# Designing an antibody Fv against the bacterial copper chaperone PCu(A)C

Target sequence: MLPLVGSLGVAALVGCGPGTSRIEVADAVVPVPATADSAAIYLRITNDGDADDRLLKVSTPRAELTTLHKTTVDPDGRATMAGVGSVKIPAGETVSLSPGGLHLMMLQPDRLAAGDTVDLTLTFEQAGTVTVPATVTDDIDDVVGRG

Starting heavy (HC) and light (LC) variable domains, each numbered sequentially: VH: EVQLQQSGPELVKPGASVKMSCKASGYTFTKHYMHWVKQKPGQGLEWIGYIDPEDGDTKYNEKFKGKATLTSDKSSSTAYMELSSLTSEDSAVYYCARGKVPRYWGQGTLVTVSA VL: DIVMTQSPATLSVTPGDRVSLSCRASQSVGLFLHWYRQKSHESPRLLIKYVAYLASGIPSRFSGSGSGSDFTLSINSVEPEDVGVYYCQNNKNNSYTFGSGTKLEIK

The two are predicted to dock like this:
């Protein structure tokens, strides 16, 4: 048997059809908003499958619109925020939606108080919909610790 | 199936007060702000204010401070607006509307101030 | 206070026409600009939220564009049911201001 030379593994890696994504969403939090105009959502998305996936949309009954954003820092040290259409979730990777990077924004949510739960529906290109609860928090360590 | 049912038309004299209601159904009343909007005949829409039914907190358009008072009753899922010291300028249709981007609207309450 | 100015005040059109309605804010309102239609003897109906996002159940012939202080509602093929008064509305920082309105009529 030519088992290890990877005649099996090489053929599987190059010519195989697409696998499947396997999406888990964890650690979803919403800091109590400082203003009435928006609230951030932070979470982690892990793809334990063998095919890439894409986060296309997030919705919640607590806001009319939720958008994807990326914060970038230019060479002068100024932070800017821009909308993005989707987020790639590569096979075998965890993508963190965190302060200072990719995150979600609820636009003008109705009342949010610490301890509330916000139900999120995340729509992925391959995995379909995943529904997870996010916890509203006023504990700054919960937010800052995400990186 | 969200519905906002407003109280019926009011004919009132100058100097009096009027209190109208907006009964909510089809959702959890305390989870959404309630707005009030004025529309004089043949004219545009003018925001009056909102109330948070959870704790009774309010915000008013400065133009309506002292004119309008917003309250609510959690147990009956009803928001109220009282207009005081009525003049002919207060003759209008008054709407309640739910949400930060008001999507669900009541049918309106016509107030006519006439001597 | 932010003043929302709409033009034209009245627009008379033929079914099938493409139309554009303008809304200008006296200060930037960012993305916090929404559009409503009010038919005679009816409550206002939300058409577009946050500049460009169609509300649920609104036909795709409606679209919105703009940013900051200058915004446009477009209807790519007007239908008879589209008659009414169109209002833009800002709600930045929980302060609510409606525009002056544009009346859309069929010739």
């Amino acid at each position: 048997m030519l088992p290890l030379v990877g005649s099996l593994g090489v053929a599987a890696l190059v010519g195989c059809g697409p696998g499947t994504s396997r999406i888990e969403v964890a650690d979803a939090v919403v800091p109590v908003p400082a203003t009435a105009d928006s609230a951030a959502i932070y979470l982690r998305i892990t793809n334990d499958g063998d095919a890439d996936d894409r986060l296309l949309k997030v919705s919640t009954p607590r806001a009319e619109l939720t958008t994807l954003h990326k914060t970038t820092v230019d060479p002068d040290g100024r932070a800017t925020m821009a909308g993005v259409g989707s987020v790639k979730i590569p096979a075998g990777e965890t993508v963190s939606l965190s302060p200072g990077g990719l995150h979600l924004m609820m636009l003008q949510p109705d009342r949010l108080a610490a301890g509330d739960t916000v139900d999120l529906t995340l729509t992925f290109e391959q995995a379909g919909t995943v529904t997870v609860p996010a916890t509203v928090t006023d504990d700054i360590d919960d937010v800052v610790g995400r990186g | 199936e969200v519905q906002l049912q407003q109280s019926g038309p009011e004919l009132v004299k100058p100097g009096a007060s009027v209190k109208m209601s907006c009964k909510a159904s089809g959702y959890t009343f305390t989870k959404h702000y309630m707005h009030w909007v004025k529309q004089k005949p043949g004219q545009g829409l003018e925001w009056i204010g909102y109330i948070d039914p959870e704790d009774g907190d309010t915000k008013y358009n400065e133009k309506f401070k002292g004119k309008a008072t917003l309250t609510s009753d959690k147990s009956s899922s009803t928001a109220y607006m009282e207009l005081s010291s009525l003049t002919s300028e207060d003759s209008a249709v008054y709407y309640c509307a739910r949400g930060k981007v008001p999507r669900y609207w009541g049918q309106g309450t016509l107030v006519t101030v006439s001597a | 206070d932010i003043v929302m100015t709409q033009s034209p005040a009245t627009l008379s059109v033929t079914p099938g026409d493409r139309v554009s309605l303008s809304c200008r804010a006296s200060q930037s309102v960012g993305l916090f600009l929404h559009w409503y239609r009010q038919k005679s003897h009816e409550s206002p109906r939300l058409l577009i939220k946050y500049v460009a996002y169609l509300a649920s159940g609104i036909p795709s012939r409606f679209s919105g564009s703009g940013s900051g202080s200058d915004f446009t509602l477009s209807i790519n093929s007007v239908e008879p049911e589209d008659v009414g008064v169109y209002y833009c509305q800002n709600n930045k920082n929980n302060s609510y201001t409606f525009g002056s309105g544009t009346k859309l009529e069929i010739k």

All structures and binding effects here were computed, and none was measured.

## Trial 1

With leucine in place of HC Lys31 and histidine in place of HC Tyr33, predicted binding was about unchanged. Neither this variant nor the starting design had a reliable position on the target, so there were no contacts to compare. The starting design remained the running best.

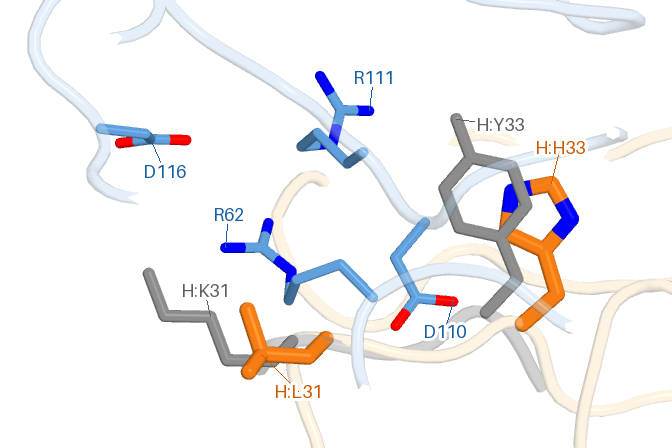
Leucine at HC 31 and histidine at HC 33 with target Asp110 and Arg111 (old side chains gray, new ones orange, target residues blue). In every panel, a dashed line is a polar contact in that particular model; a bond that most other predictions lack is treated as absent in the text.

## Trial 2

With asparagine in place of HC Lys31 and arginine in place of LC Tyr50, the modelled association seemed to deteriorate. The swaps removed a positive charge from CDR-H1 and added one to CDR-L2, but without a dependable pose the cause was unclear.

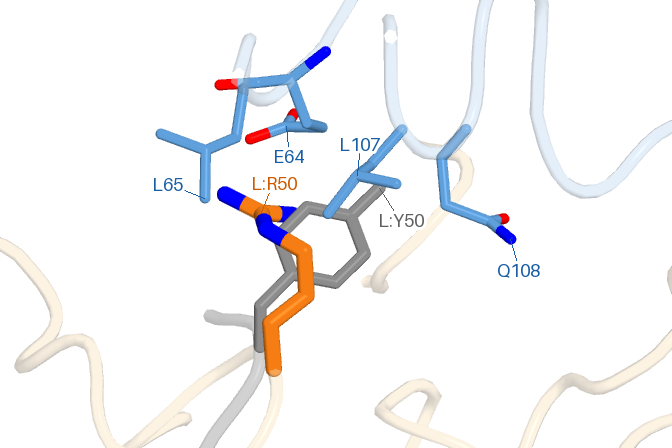
Arginine in place of LC Tyr50, with target Glu64, Leu65, Leu107 and Gln108.

## Trial 3

This variant had valine in place of HC Tyr33, threonine in place of HC Asp55, aspartate in place of HC Lys100 and lysine in place of LC His34. Its predicted binding trailed that of the running best. The swaps included a charge reversal in CDR-H3, but no trustworthy contacts showed whether that mattered.

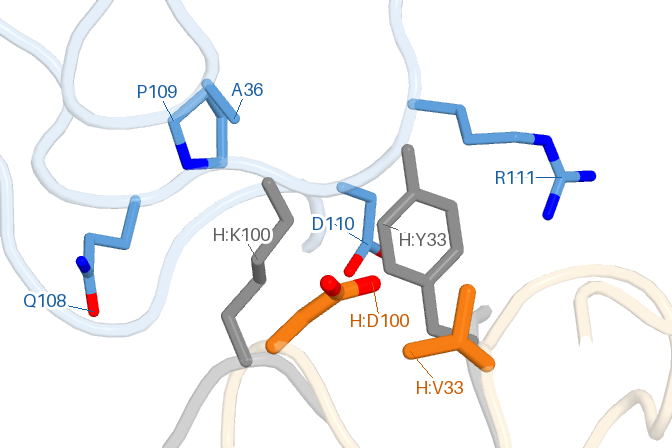
Aspartate at HC 100 and valine at HC 33, with target Gln108, Asp110 and Arg111.

## Trial 4

Asparagine in place of HC Lys100, valine in place of LC Tyr50, aspartate in place of LC Tyr53 and serine in place of LC Lys92 received a detrimental computed verdict. The binder gave up two positive charges and two aromatic rings, and its unsettled placement left the decline unexplained.

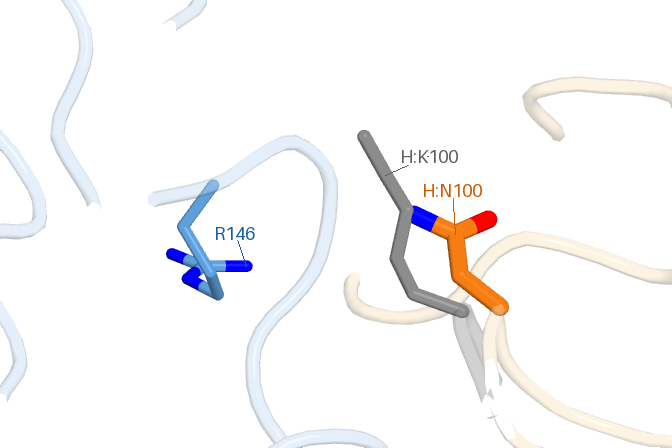
Asparagine in place of HC Lys100, with target Arg146 and the old binder laid onto the new pose.

## Trial 5

After histidine went in place of framework residue LC Lys49 and arginine in place of LC Tyr50, predicted binding was reduced. Every variant that replaced LC Tyr50 had now fared worse, although always with other swaps and without usable contacts.

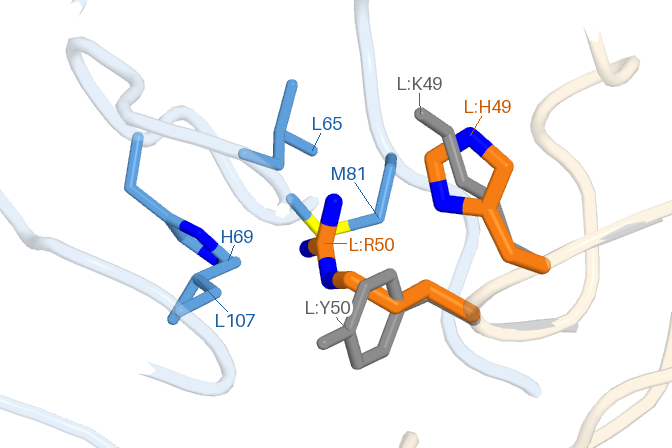
Histidine at LC 49 and arginine at LC 50, with target Leu65, His69 and Leu107 and the old binder laid onto the new pose.

## Trial 6

With arginine in place of HC Asp55, phenylalanine in place of LC His34, glutamate in place of LC Tyr53 and valine in place of LC Lys92, the computed association seemed to weaken. Again no credible pose explained the result, and the starting design stayed.

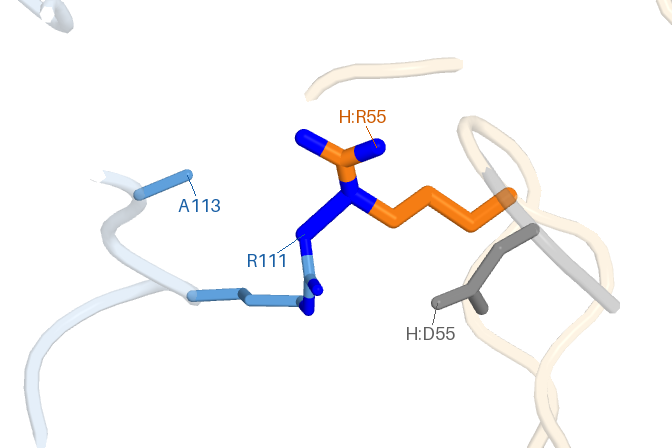
Arginine in place of HC Asp55, with target Arg111 and Ala113.

## Trial 7

Predicted binding by the variant with glycine in place of HC Asp52 and phenylalanine in place of LC Asn94 far surpassed that of the running best. A defined pose appeared, with LC Phe94 in CDR-L3 resting against the target's loop residues Ala36 and Gln108. HC Gly52 in CDR-H2 made no lasting contact.

An aromatic ring can cover an alanine methyl group and a glutamine's carbon chain, which may have helped seat the binder. Losing the aspartate could also have helped indirectly, and neither swap was tested alone. Both were carried forward.

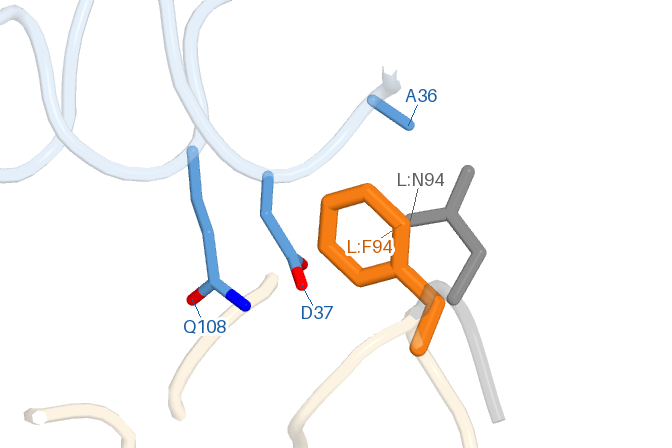
Phenylalanine in place of LC Asn94, with target Ala36, Asp37 and Gln108.

## Trial 8

Serine in place of HC Asp55, glycine in place of HC Val101, leucine in place of LC Phe32 and phenylalanine in place of LC Tyr50 were predicted to be strongly detrimental. The defined pose vanished.

LC Tyr50 had packed against target Glu64, Leu65, Leu107 and Gln108 and hydrogen-bonded to Gln108. Phenylalanine kept the ring but lacked the hydroxyl, a plausible cost. However, LC Phe32 had also lain against target Asp37, Leu107 and Gln108, while the two HC residues had made glancing contacts, so the cause could not be isolated.

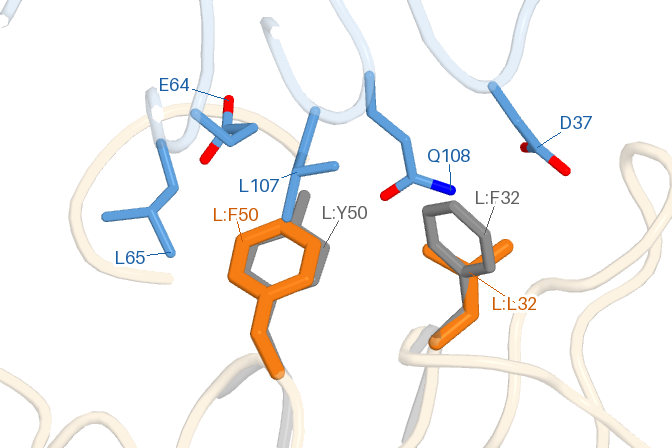
Phenylalanine at LC 50 and leucine at LC 32, laid onto the earlier pose with target Asp37, Glu64, Leu107 and Gln108.

## Trial 9

The swaps were glutamate in place of HC Asp57, leucine in place of HC Arg103, methionine in place of LC Phe32 and glutamate in place of LC Ala52. Predicted binding improved.

HC Asp57 in CDR-H2 had only grazed target Arg111, whereas glutamate formed a salt bridge with it. In CDR-L1, flexible LC Met32 kept the packing on target Asp37 and Gln108 but not Leu107. The other two positions stayed out of steady contact, and HC Lys100 lost a hydrogen bond to the target's Pro109 backbone. The salt bridge may have contributed, but the gain belonged to all four swaps, which entered the running best.

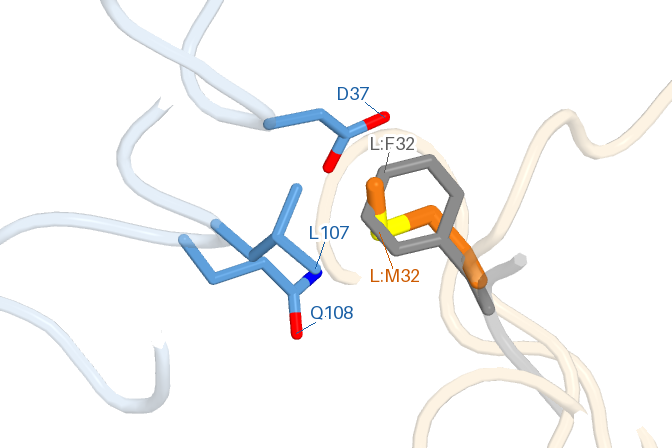
Methionine in place of LC Phe32, with target Asp37, Leu107 and Gln108.

## Trial 10

With phenylalanine in place of LC Leu31, alanine in place of LC Tyr53, tyrosine in place of LC Asn93 and glutamine in place of LC Phe94, the modelled association deteriorated sharply. No reliable pose remained.

All four had been contact residues. LC Leu31 had met target Leu107, and LC Tyr53 had covered the target's strand residues Leu65 and Thr67. LC Asn93 had made a backbone hydrogen bond with target Asp37, next to LC Phe94. Removing two packing rings while adding bulk elsewhere probably spoiled the fit.

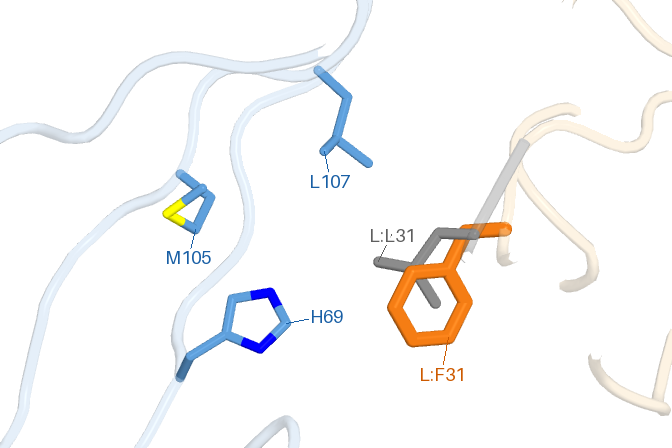
Phenylalanine in place of LC Leu31, with target His69, Met105 and Leu107.

## Trial 11

Predicted binding with proline in place of LC Met32 and histidine in place of LC Phe94 fell far behind that of the running best. Both old residues had packed on target Gln108, and the variant had no settled position. Proline may have distorted CDR-L1, or the more polar histidine may have suited target Ala36 poorly.

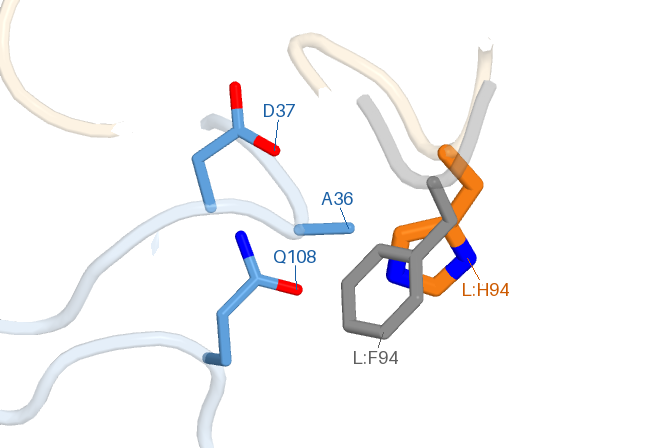
Histidine in place of LC Phe94, with target Ala36, Asp37 and Gln108.

## Trial 12

For phenylalanine in place of LC Leu31 and leucine in place of LC Tyr53, the computed verdict was strongly detrimental. The pose was lost although both new residues were hydrophobic, suggesting that shape mattered. Phenylalanine may have crowded target Leu107, or branched leucine may have failed to replace tyrosine over target Leu65 and Thr67.

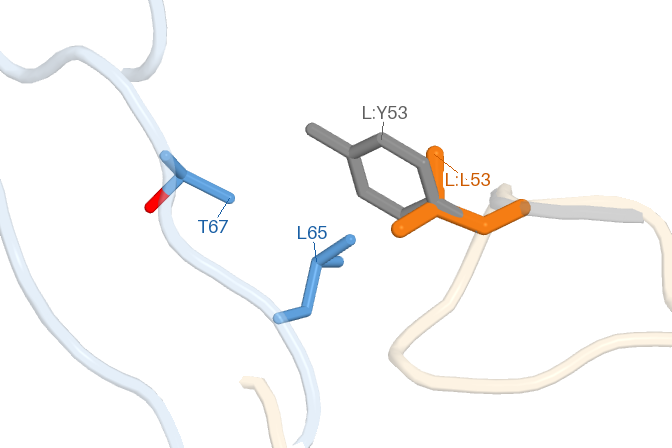
Leucine in place of LC Tyr53, laid onto the earlier pose with target Leu65 and Thr67.

## Trial 13

This trial put aspartate in place of HC Glu57, arginine in place of LC Leu54, alanine in place of LC Asn91 and glycine in place of LC Phe94. Predicted binding was reduced, though a pose survived.

HC Asp57 kept the salt bridge to target Arg111, so glutamate's extra length was not required for it. LC 54 remained out of steady contact. LC Ala91 lost asparagine's hydrogen bonds to target Gln108, and LC Gly94 gave up the packing on target Ala36 and Gln108. New contacts elsewhere, including a hydrogen bond from LC Tyr96 to target Gln108, apparently did not compensate.

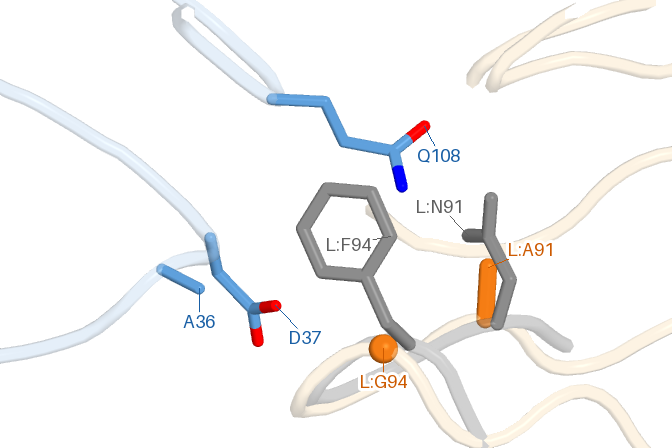
Glycine at LC 94 and alanine at LC 91, with target Ala36, Asp37 and Gln108.

## Trial 14

With alanine in place of HC Lys100, isoleucine in place of LC Tyr50, phenylalanine in place of LC Tyr53 and histidine in place of LC Asn91, the predicted association worsened greatly. The binder no longer docked reliably.

HC Lys100 had packed on target Glu64 and Gln108, hydrogen-bonded to the Gln108 backbone and formed a salt bridge with Asp110. Alanine offered neither the reach nor the charge. LC Tyr50 and LC Asn91 had also bonded to target Gln108, so the losses around that residue may have compounded.

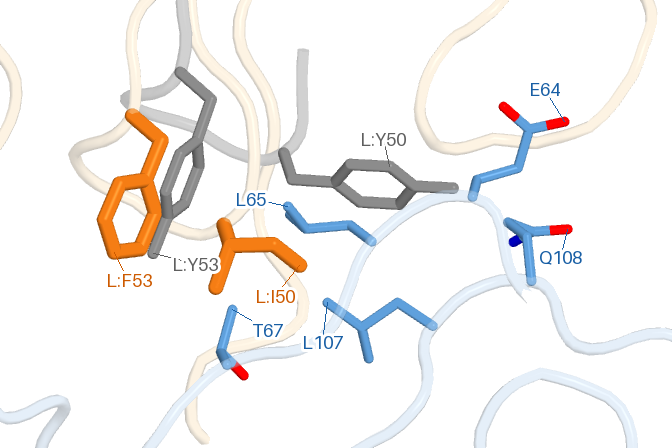
Isoleucine at LC 50 and phenylalanine at LC 53, with target Glu64, Leu65, Thr67 and Gln108.

## Trial 15

The variant carried phenylalanine in place of HC Lys100, tryptophan in place of LC Tyr53, glycine in place of LC Asn91 and leucine in place of LC Phe94. Its modelled binding trailed the running best by a wide margin, with no dependable pose. Phenylalanine could not pair with target Asp110 as lysine had, and the LC swaps reshaped the surfaces facing target Leu65 and Gln108. Any of these could have contributed.

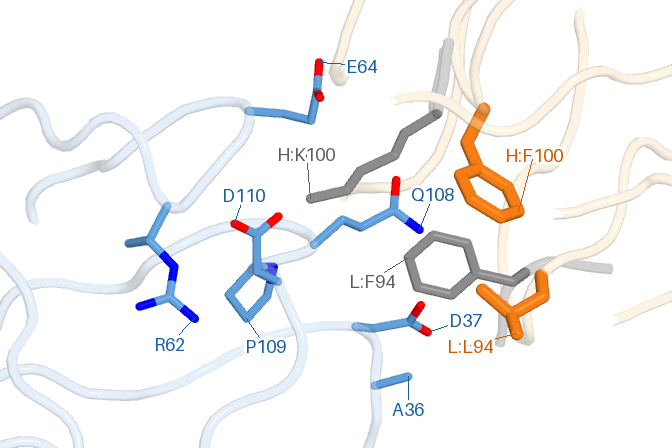
Phenylalanine at HC 100 and leucine at LC 94, laid onto the earlier pose with target Ala36, Glu64, Gln108 and Asp110.

## Trial 16

Tryptophan in place of HC Tyr33, isoleucine in place of HC Met34, glutamate in place of LC Ala55 and valine in place of LC Asn91 were together predicted to be beneficial, and all were kept.

The first three positions made no steady target contact before or after. LC Val91 merely brushed target Asp37 and Gln108, giving up asparagine's hydrogen bonds, and HC Lys100 lost its bond to the Gln108 backbone. Meanwhile, HC Val101 gained packing on target Glu64, and LC Met32 on target Leu107. Closer packing may have outweighed these losses, though the contacts did not reveal which swap was responsible. The hydrogen bonds from LC 91 thus appeared dispensable, and their loss alone need not have explained trials 13 to 15.

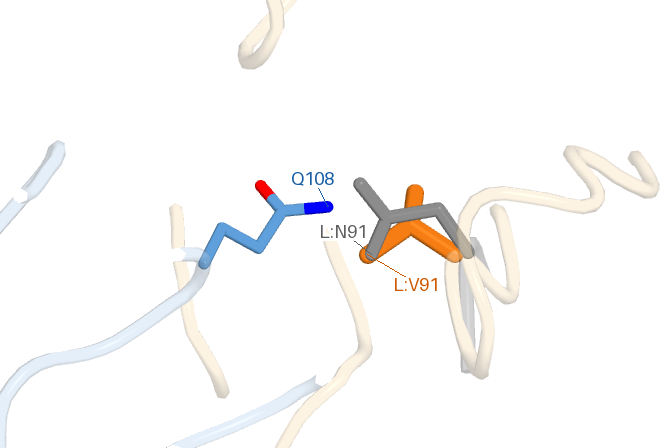
Valine in place of LC Asn91, with target Gln108.

## The overall best design

The trial 16 design combined the swaps from trials 7, 9 and 16. It was predicted to bind far better than the starting design, with moderate confidence in its interface.

Final sequences: VH: EVQLQQSGPELVKPGASVKMSCKASGYTFTKHWIHWVKQKPGQGLEWIGYIGPEDGETKYNEKFKGKATLTSDKSSSTAYMELSSLTSEDSAVYYCARGKVPLYWGQGTLVTVSA VL: DIVMTQSPATLSVTPGDRVSLSCRASQSVGLMLHWYRQKSHESPRLLIKYVEYLESGIPSRFSGSGSGSDFTLSINSVEPEDVGVYYCQNVKNFSYTFGSGTKLEIK

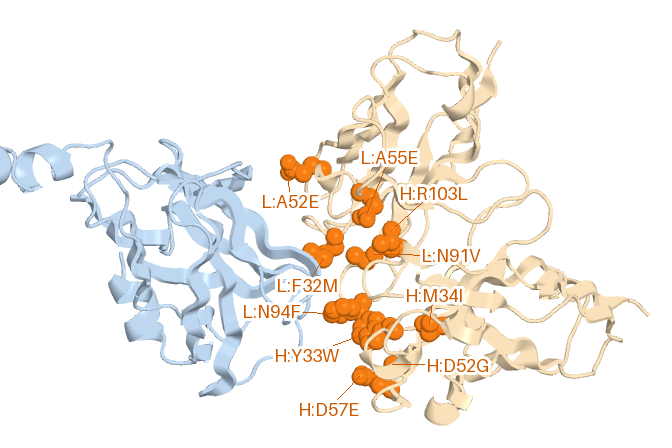
The final complex, with the target pale blue, the binder pale orange and side chains that differ from the start as orange spheres.

## What this target wants from a binder

The predictions favored surrounding target Gln108 with packing and hydrogen-bonding side chains. LC Tyr50 supplied both and also reached target Glu64, Leu65 and Leu107. LC Tyr96 added a hydrogen bond, LC Met32 packed across target Asp37, Leu107 and Gln108, and the ring of LC Phe94 covered target Ala36 and Gln108. Nearby, LC Tyr53 lay over target Leu65 and Thr67, and LC Asn93 made a backbone hydrogen bond with target Asp37.

On the heavy chain, the predictions favored complementary charges: lysine at HC 100 for target Asp110 and an acidic residue at HC 57 for target Arg111. HC Lys100 and HC Val101 also packed on target Glu64.

The predictions argued against replacing LC Tyr50, LC Tyr53, LC Phe94 or HC Lys100, even with similar residues at the aromatic positions, and against phenylalanine at LC 31 or proline at LC 32. Every trial combined swaps, so these preferences remained inferences about individual positions.